# Interface mutations in a minibinder against a winged helix-turn-helix regulator

## The starting design

The starting design was an 81-residue, three-helix minibinder modelled against a winged helix-turn-helix transcriptional regulator from the Rhizobium/Agrobacterium group. All structures were predicted, and every effect on binding was inferred from computed evaluations of those models, not from experiment.

Target sequence: MRRLSEQDSSLYLRRCSQVLNILSNAKRLEVVLTLLKGERSVTQLAHQIDLSQSALSQHLAKMREAGVVETRRHGLVVYYRIAMPGVSGLLEEVKQFLEANPEKG

Starting binder sequence: PSNLSPEERERKRKIRQEIEYLESSNEGAPPIIPAIIHVLRRAVGGDEELSEFVDQIEEILIENYNENERRIAELRELLAQ

Modelled complex:
Amino acid sequence: MRRLSEQDSSLYLRRCSQVLNILSNAKRLEVVLTLLKGERSVTQLAHQIDLSQSALSQHLAKMREAGVVETRRHGLVVYYRIAMPGVSGLLEEVKQFLEANPEKG
Amino acid sequence: PSNLSPEERERKRKIRQEIEYLESSNEGAPPIIPAIIHVLRRAVGGDEELSEFVDQIEEILIENYNENERRIAELRELLAQ
């Protein structure tokens, strides 16, 4: 085994786990799906997401820390956008699995 | 409750805000986590090293969920005092 592949696996595990943890809940998935349609300010996101501004801001901070979203500033307004283009492909696969396997029972 | 000091009301409000964040962090996770893991297992095929990697990811996702649940319980206990 290559020494570099062992080091790469550990770094990859941390990054993958952080990103997948972001995607493992309904509220952050709703944010991602909204942002895949275009960038949004916190105010625009708050109109769609059933969360207080405090909770929404905490979710956005975690998503930014994980590299799933990034910010762009225009004047005094901060806009969020998807920073990880591969996330849409992963979510499409997850959606197809859930639709094929409705877990009601 | 209305006889709490301003500092006690602020402390309880902050606790309720943290509970909301943690509960929303776990919302929907039970069906979503298995779906994510299924997609990953399919992508890695039969590779033993990558399968071990996926097992470690699953363990981390489940532990994060359980930690949130434990923290919520602790915070609800603080609110009841």
């Amino acid at each position: 085994m290559r020494r570099l592949s062992e080091q790469d696996s550990s770094l990859y595990l941390r990054r993958c786990s952080q990103v997948l943890n972001i995607l493992s809940n309904a509220k952050r998935l709703e944010v991602v799906l909204t942002l895949l349609k275009g960038e949004r300010s916190v105010t625009q996101l708050a109109h769609q997401i059933d969360l207080s501004q405090s909770a929404l801001s905490q979710h956005l901070a975690k998503m930014r820390e994980a590299g799933v979203v990034e910010t762009r500033r225009h004047g005094l307004v901060v806009y969020y956008r998807i920073a990880m283009p591969g996330v849409s492909g992963l979510l499409e696969e997850v959606k197809q699995f859930l639709e094929a396997n409705p877990e009601k029972g | 409750p209305s006889n709490l000091s301003p500092e006690e009301r602020e402390r309880k409000r902050k606790i309720r805000q943290e509970i909301e964040y943690l509960e929303s962090s776990n919302e929907g996770a039970p069906p979503i986590i298995p779906a994510i893991i299924h997609v990953l297992r399919r992508a890695v095929g039969g590779d033993e090293e990558l399968s071990e990697f996926v097992d470690q990811i699953e363990e981390i996702l489940i532990e994060n969920y359980n930690e949130n649940e434990r923290r919520i319980a602790e915070l609800r206990e603080l609110l009841a005092q």

Binder helix 1 lay against target S52, A55, Q58 and H59, and the following loop met target A26 and K27. Helix 2 covered a largely hydrophobic surface that included target L23, L29, L90, V94 and F97. Helix 3 ran along the target helix from Y12 to N21. Mutations below always refer to the binder, and each mutant was built on and compared with the best design so far.

## The loop and the outlying contacts

The loop mutant E27A/G28D was predicted to bind much more weakly. Binder E27 had made a backbone hydrogen bond with target A26 and packed against target K27, while G28 only grazed A26. The mutant could not be placed reliably on the target. Alanine retains the backbone groups, so lost side-chain packing or the loss of glycine's flexibility may have been responsible.

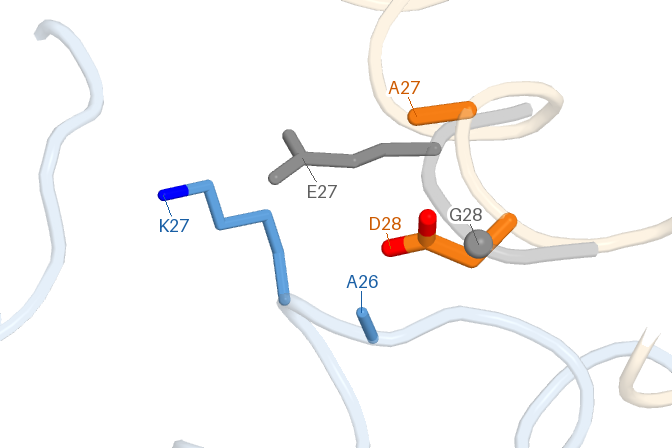
Binder mutations E27A and G28D near target A26 and K27, with old side chains in gray, new ones in orange and target residues in blue. The close-ups each come from a single predicted structure, whose polar contacts are dashed; the text goes by what most predictions agree on, which may be fewer bonds.

R42Y, in helix 2, gave a large predicted loss. Binder R42 had formed a salt bridge with target E93, which uncharged tyrosine cannot reproduce, and no dependable complex emerged. Either the missing charge or the bulky ring could account for this.

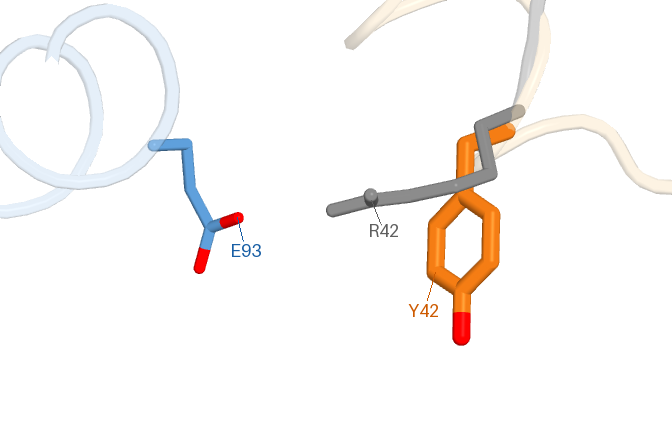
Binder R42Y beside target E93.

With Y21T, in helix 1, predicted affinity fell sharply. The binder's tyrosine had rested on target Q58 and H59, and without it the binding mode became uncertain. Threonine keeps a hydroxyl but is probably too short to cover the surface that the ring occupied.

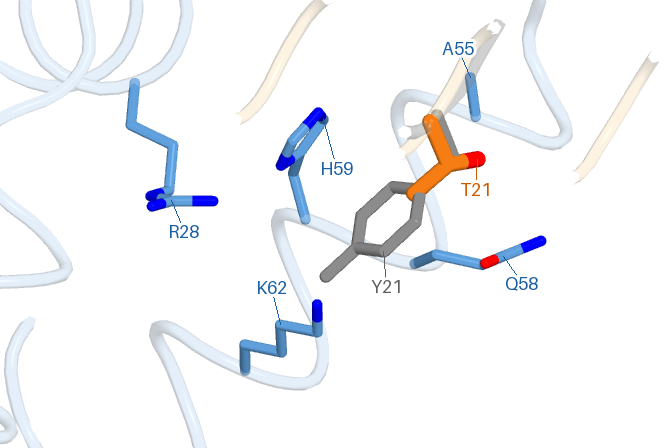
Binder Y21T among target R28, A55, Q58, H59 and K62.

E20W/E27R scored far below the best design so far, still the starting sequence. In helix 1, binder E20 had hydrogen-bonded to target S52, including its backbone, and packed on target A55. Tryptophan lacks the carboxylate that accepted those bonds, and arginine in the loop would bring a positive charge near target K27. Either might explain why the model found no convincing placement.

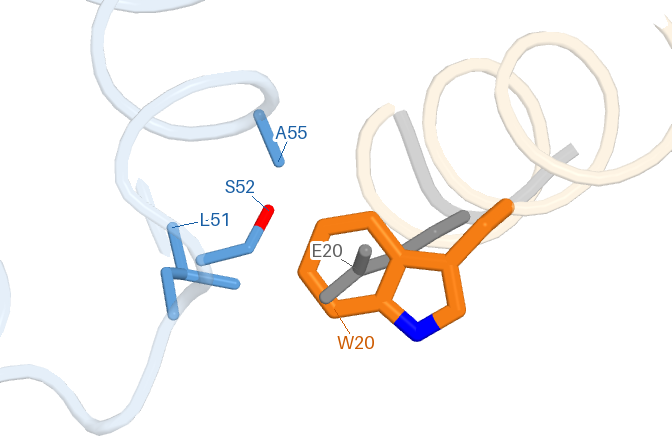
Binder E20W near target L51, S52 and A55.

Y21D/F53Y was also predicted to weaken binding greatly, and its docking was unresolved. Aspartate removed the ring from target Q58 and H59, as threonine had. In helix 3, tyrosine added a hydroxyl where binder F53 had nestled against target Y12, L13 and C16. Because losing Y21 had been costly by itself, this mutant said little about position 53.

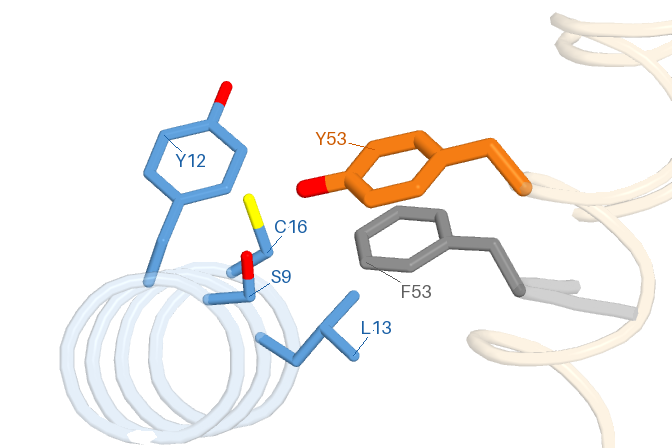
Binder F53Y with target S9, Y12, L13 and C16.

## Helices 2 and 3 and the hydrophobic face

A29S, at the start of helix 2, was predicted to strengthen binding. Alanine had only brushed target S24, whereas serine hydrogen-bonded to that residue's backbone. The binder's own S24 also gained packing against target K27. The hydroxyl probably helped by satisfying a backbone polar group while adding little bulk. This mutant became the best design so far, and A29S was carried forward.

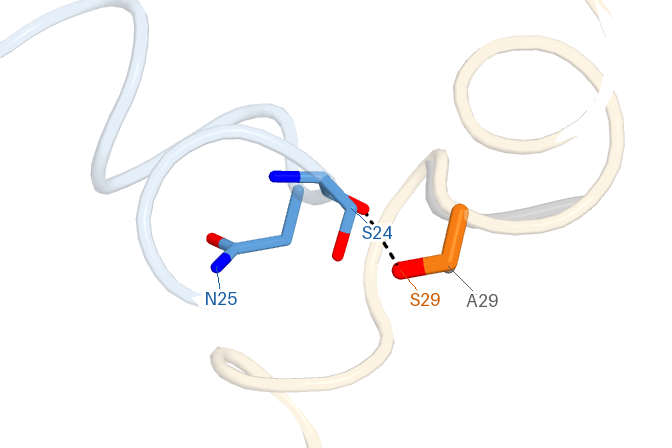
Binder A29S next to target S24 and N25.

Predicted affinity dropped steeply for S24D/I32V. In helix 1, binder S24 had hydrogen-bonded to target H59 and touched target K27. In helix 2, binder I32 had packed against target S24, N25 and L29. No trustworthy complex was obtained. A carboxylate may fit poorly in place of the hydroxyl, and valine would fill less space than isoleucine, but the two effects could not be separated.

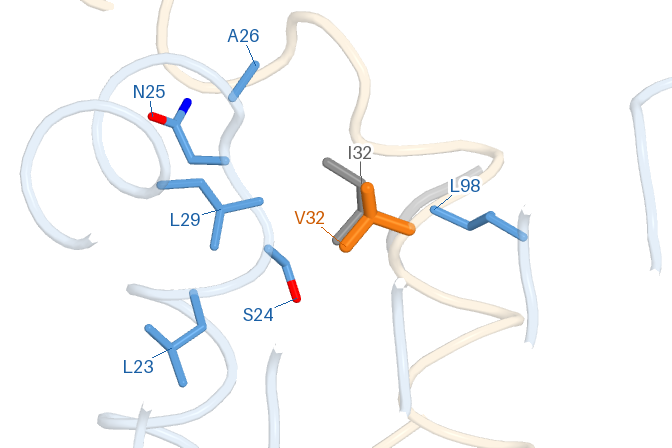
Binder I32V among target L23, S24, N25, A26, L29 and L98.

I60L/L61W, in helix 3, produced a large predicted loss and no well-defined binding mode. Binder I60 had contacted target L13 and S17, and binder L61 had contacted target L20 and N21. Both replacements were hydrophobic, which suggested a problem of shape, such as crowding by tryptophan or the shifted branch point of leucine.

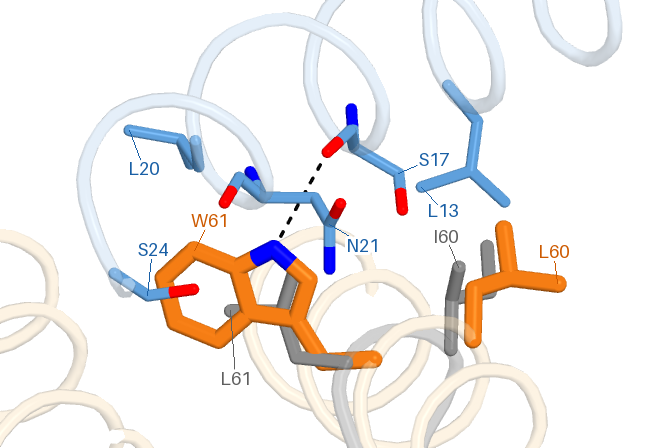
Binder L61W and I60L facing target L13, S17, L20, N21 and S24.

I36L, in helix 2, left predicted affinity essentially unchanged. Leucine kept the isoleucine's contacts with target L23 and S24 and also reached target V94. The site appeared to accept either isomer, with no evident benefit from the added contact, so I36 was retained.

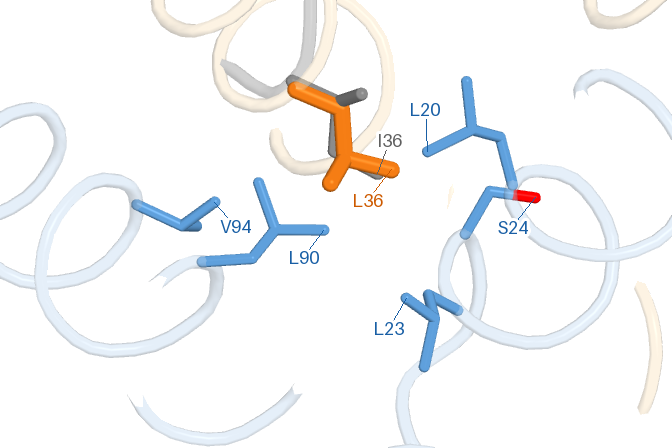
Binder I36L with target L20, L23, S24, L90 and V94.

Y21K/A35R was predicted to bind far more weakly, and its position on the target was uncertain. Lysine again removed the ring from target Q58 and H59. In helix 2, arginine introduced a long, charged side chain where binder A35 had sat against target F97 and L98. That nonpolar patch seems ill-suited to arginine, although the loss of Y21 may have been enough.

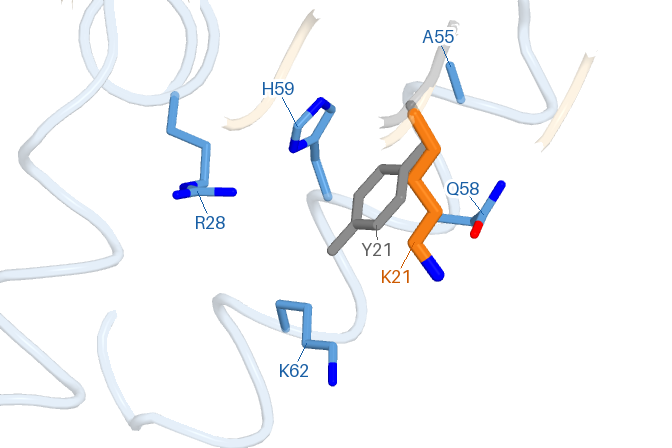
Binder Y21K, laid onto the earlier design's pose, near target R28, A55, Q58, H59 and K62.

L40G/I60A scored below the best design so far. Binder L40, in helix 2, had lightly touched target L20, and binder I60 had packed on target L13 and S17. Neither smaller replacement kept a stable contact. Target L20 also lost binder L61 and was met by binder I36 instead. Reduced hydrophobic packing was a plausible cause, and glycine may also have loosened the helix.

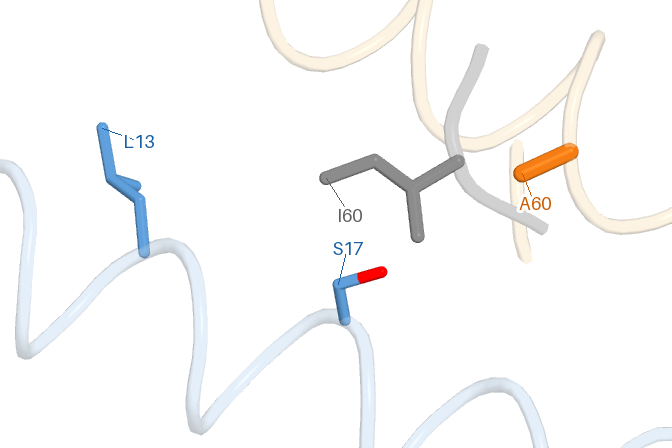
Binder I60A opposite target L13 and S17.

## Helix 1 and its partner contacts across the interface

For Q17E/S24V, both in helix 1, the predicted loss was large, and no credible docking was found. Binder Q17 had lain at the margin of target S54 and Q58, where glutamate would add a charge. Valine at binder position 24 could not keep the hydroxyl's hydrogen bond to target H59. That bond was the likelier explanation, though it was not tested alone.

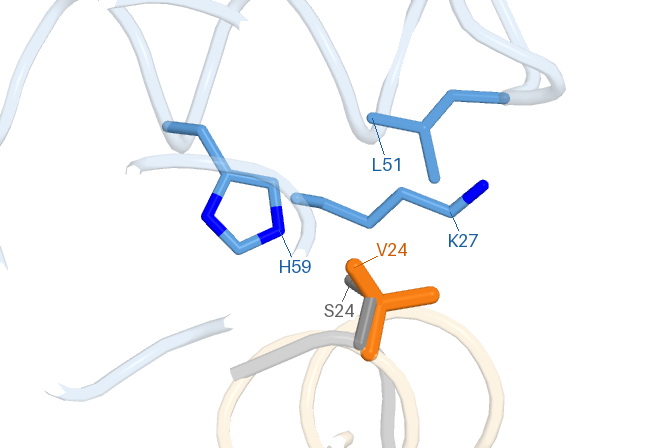
Binder S24V near target K27, L51 and H59.

E20I/I57M was predicted to weaken binding markedly. Isoleucine at binder position 20 lost the hydrogen bonds to target S52 and kept only a faint contact with target A55. In helix 3, methionine extended the packing of binder position 57 from target L20 to L13, C16 and S17 as well. Binder P31 also met target E103, and binder I36 met target V94. The broader packing apparently did not make up for the missing polar anchor.

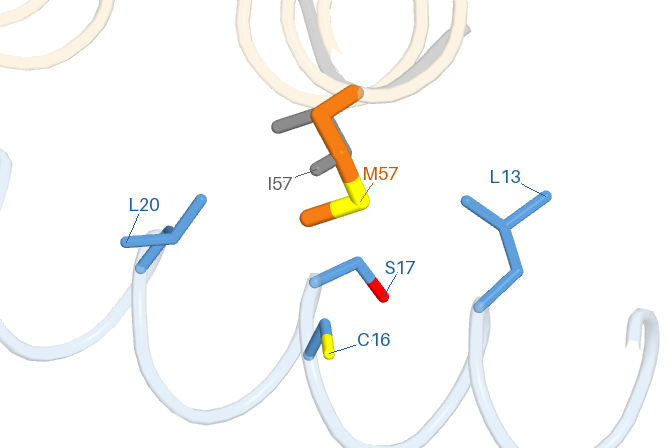
Binder I57M against target L13, C16, S17 and L20.

S24D/H38S scored far below the best design so far and gave no reliable complex. Aspartate again replaced the hydroxyl facing target H59, while serine removed the helix 2 ring that had packed on target F97. Both mutants containing S24D had now fared poorly, which cast suspicion on aspartate, although each carried a second mutation that reduced side-chain size.

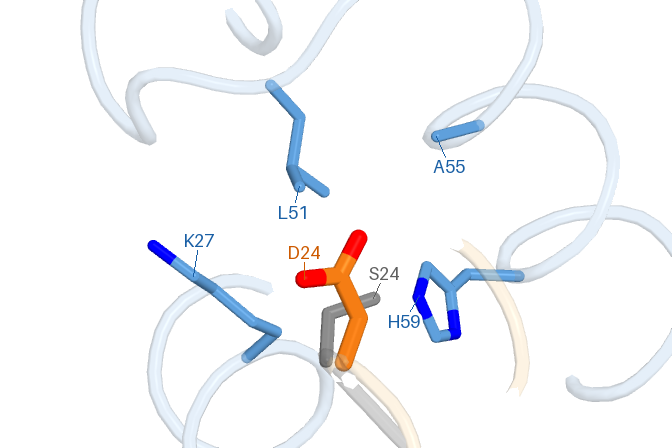
Binder S24D with target K27, L51, A55 and H59.

With I36V/E49R, predicted affinity fell substantially. Valine at binder position 36 touched target L20 but gave up target L23 and S24, and binder S24 lost its packing on target K27. Position 49, in helix 3, made no persistent target contact as either glutamate or arginine. Since leucine had been tolerated at position 36, valine may simply have been too short, though an indirect effect of the charge reversal remained possible.

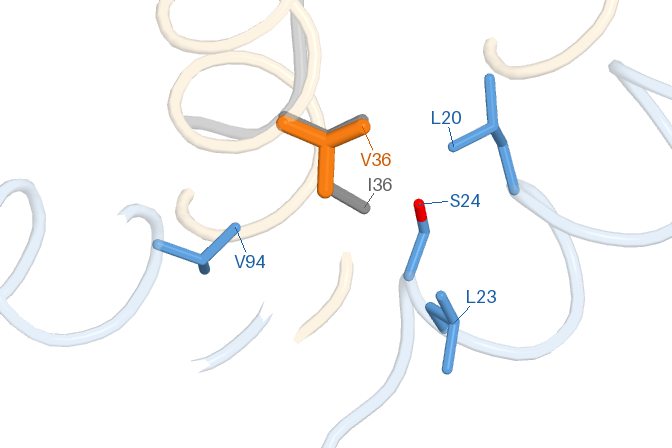
Binder I36V near target L20, L23, S24 and V94.

S24T/D47T was predicted to bind more tightly. Threonine at binder position 24 kept the hydrogen bond to target H59 and the packing on target K27, and it added contact with target L51. Binder I36 also reached target V94. Loop position 47 had no lasting target contact before or after. Threonine offers a branched shape like valine's while retaining serine's hydroxyl, which made S24T the probable, though not isolated, source of the gain. Both mutations joined A29S in the best design so far.

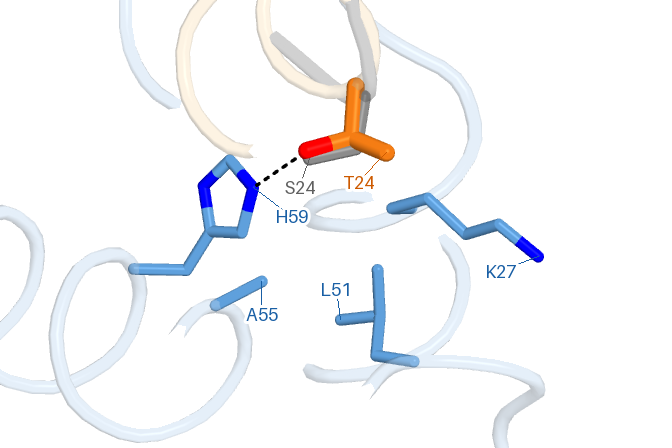
Binder S24T among target K27, L51, A55 and H59.

E18Q/P31D gave a predicted gain. Binder position 18, in helix 1, only skimmed target Q58 with either side chain. In helix 2, binder P31 had been in marginal contact with target L98, whereas aspartate packed against target E103, bringing two negative charges close together. These contacts did not explain the improvement, and neither mutation could be credited alone. Both were kept.

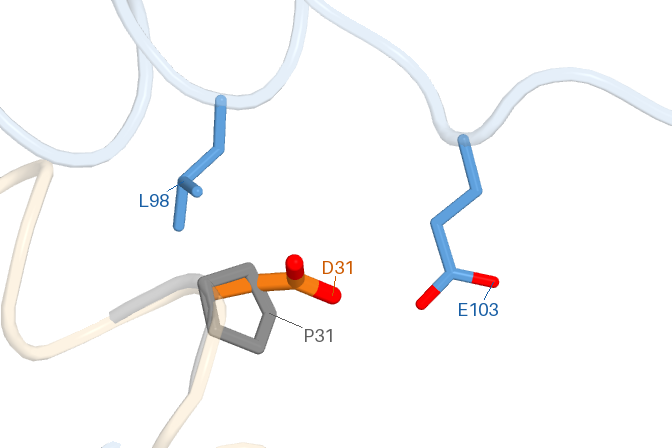
Binder P31D near target L98 and E103.

## The resulting interface and the target's preferences

The best design overall carried E18Q, S24T, A29S, P31D and D47T. It had a confidently modelled interface and was predicted to bind much more tightly than the starting design.

Final binder sequence: PSNLSPEERERKRKIRQQIEYLETSNEGSPDIIPAIIHVLRRAVGGTEELSEFVDQIEEILIENYNENERRIAELRELLAQ

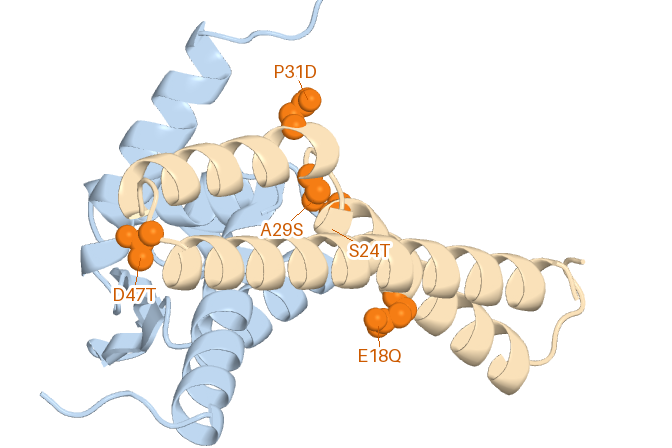
The whole final complex, with the target in pale blue, the binder in pale orange and the side chains that differ from the start as orange spheres.

The predictions favored an aromatic ring at binder position 21 over target Q58 and H59, and a small hydroxyl at position 29 for the backbone of target S24. Paired mutations suggested that position 20 needs a hydrogen-bond acceptor such as glutamate for target S52, and position 24 a hydroxyl, preferably threonine, for target H59. Keeping the E27 and G28 loop beside target A26 and K27 was also favored. Arginine was preferred to tyrosine at position 42, although its salt bridge with target E93 was not among the final model's contacts.

On the hydrophobic face, the models retained binder I32, a small A35, H38 and V39 in helix 2, and F53, I57, I60 and L61 in helix 3, with N64 hydrogen-bonded to target N21. Position 36 accepted isoleucine or leucine. Apart from that exchange, these positions were changed only in pairs or left untested, so their individual requirements were less certain. Overall, the predictions favored small additions that preserved existing hydrogen bonds, and argued against removing the Y21 ring, giving up polar anchors for greasy side chains, shrinking packed residues, or forcing bulk or charge into the hydrophobic contacts.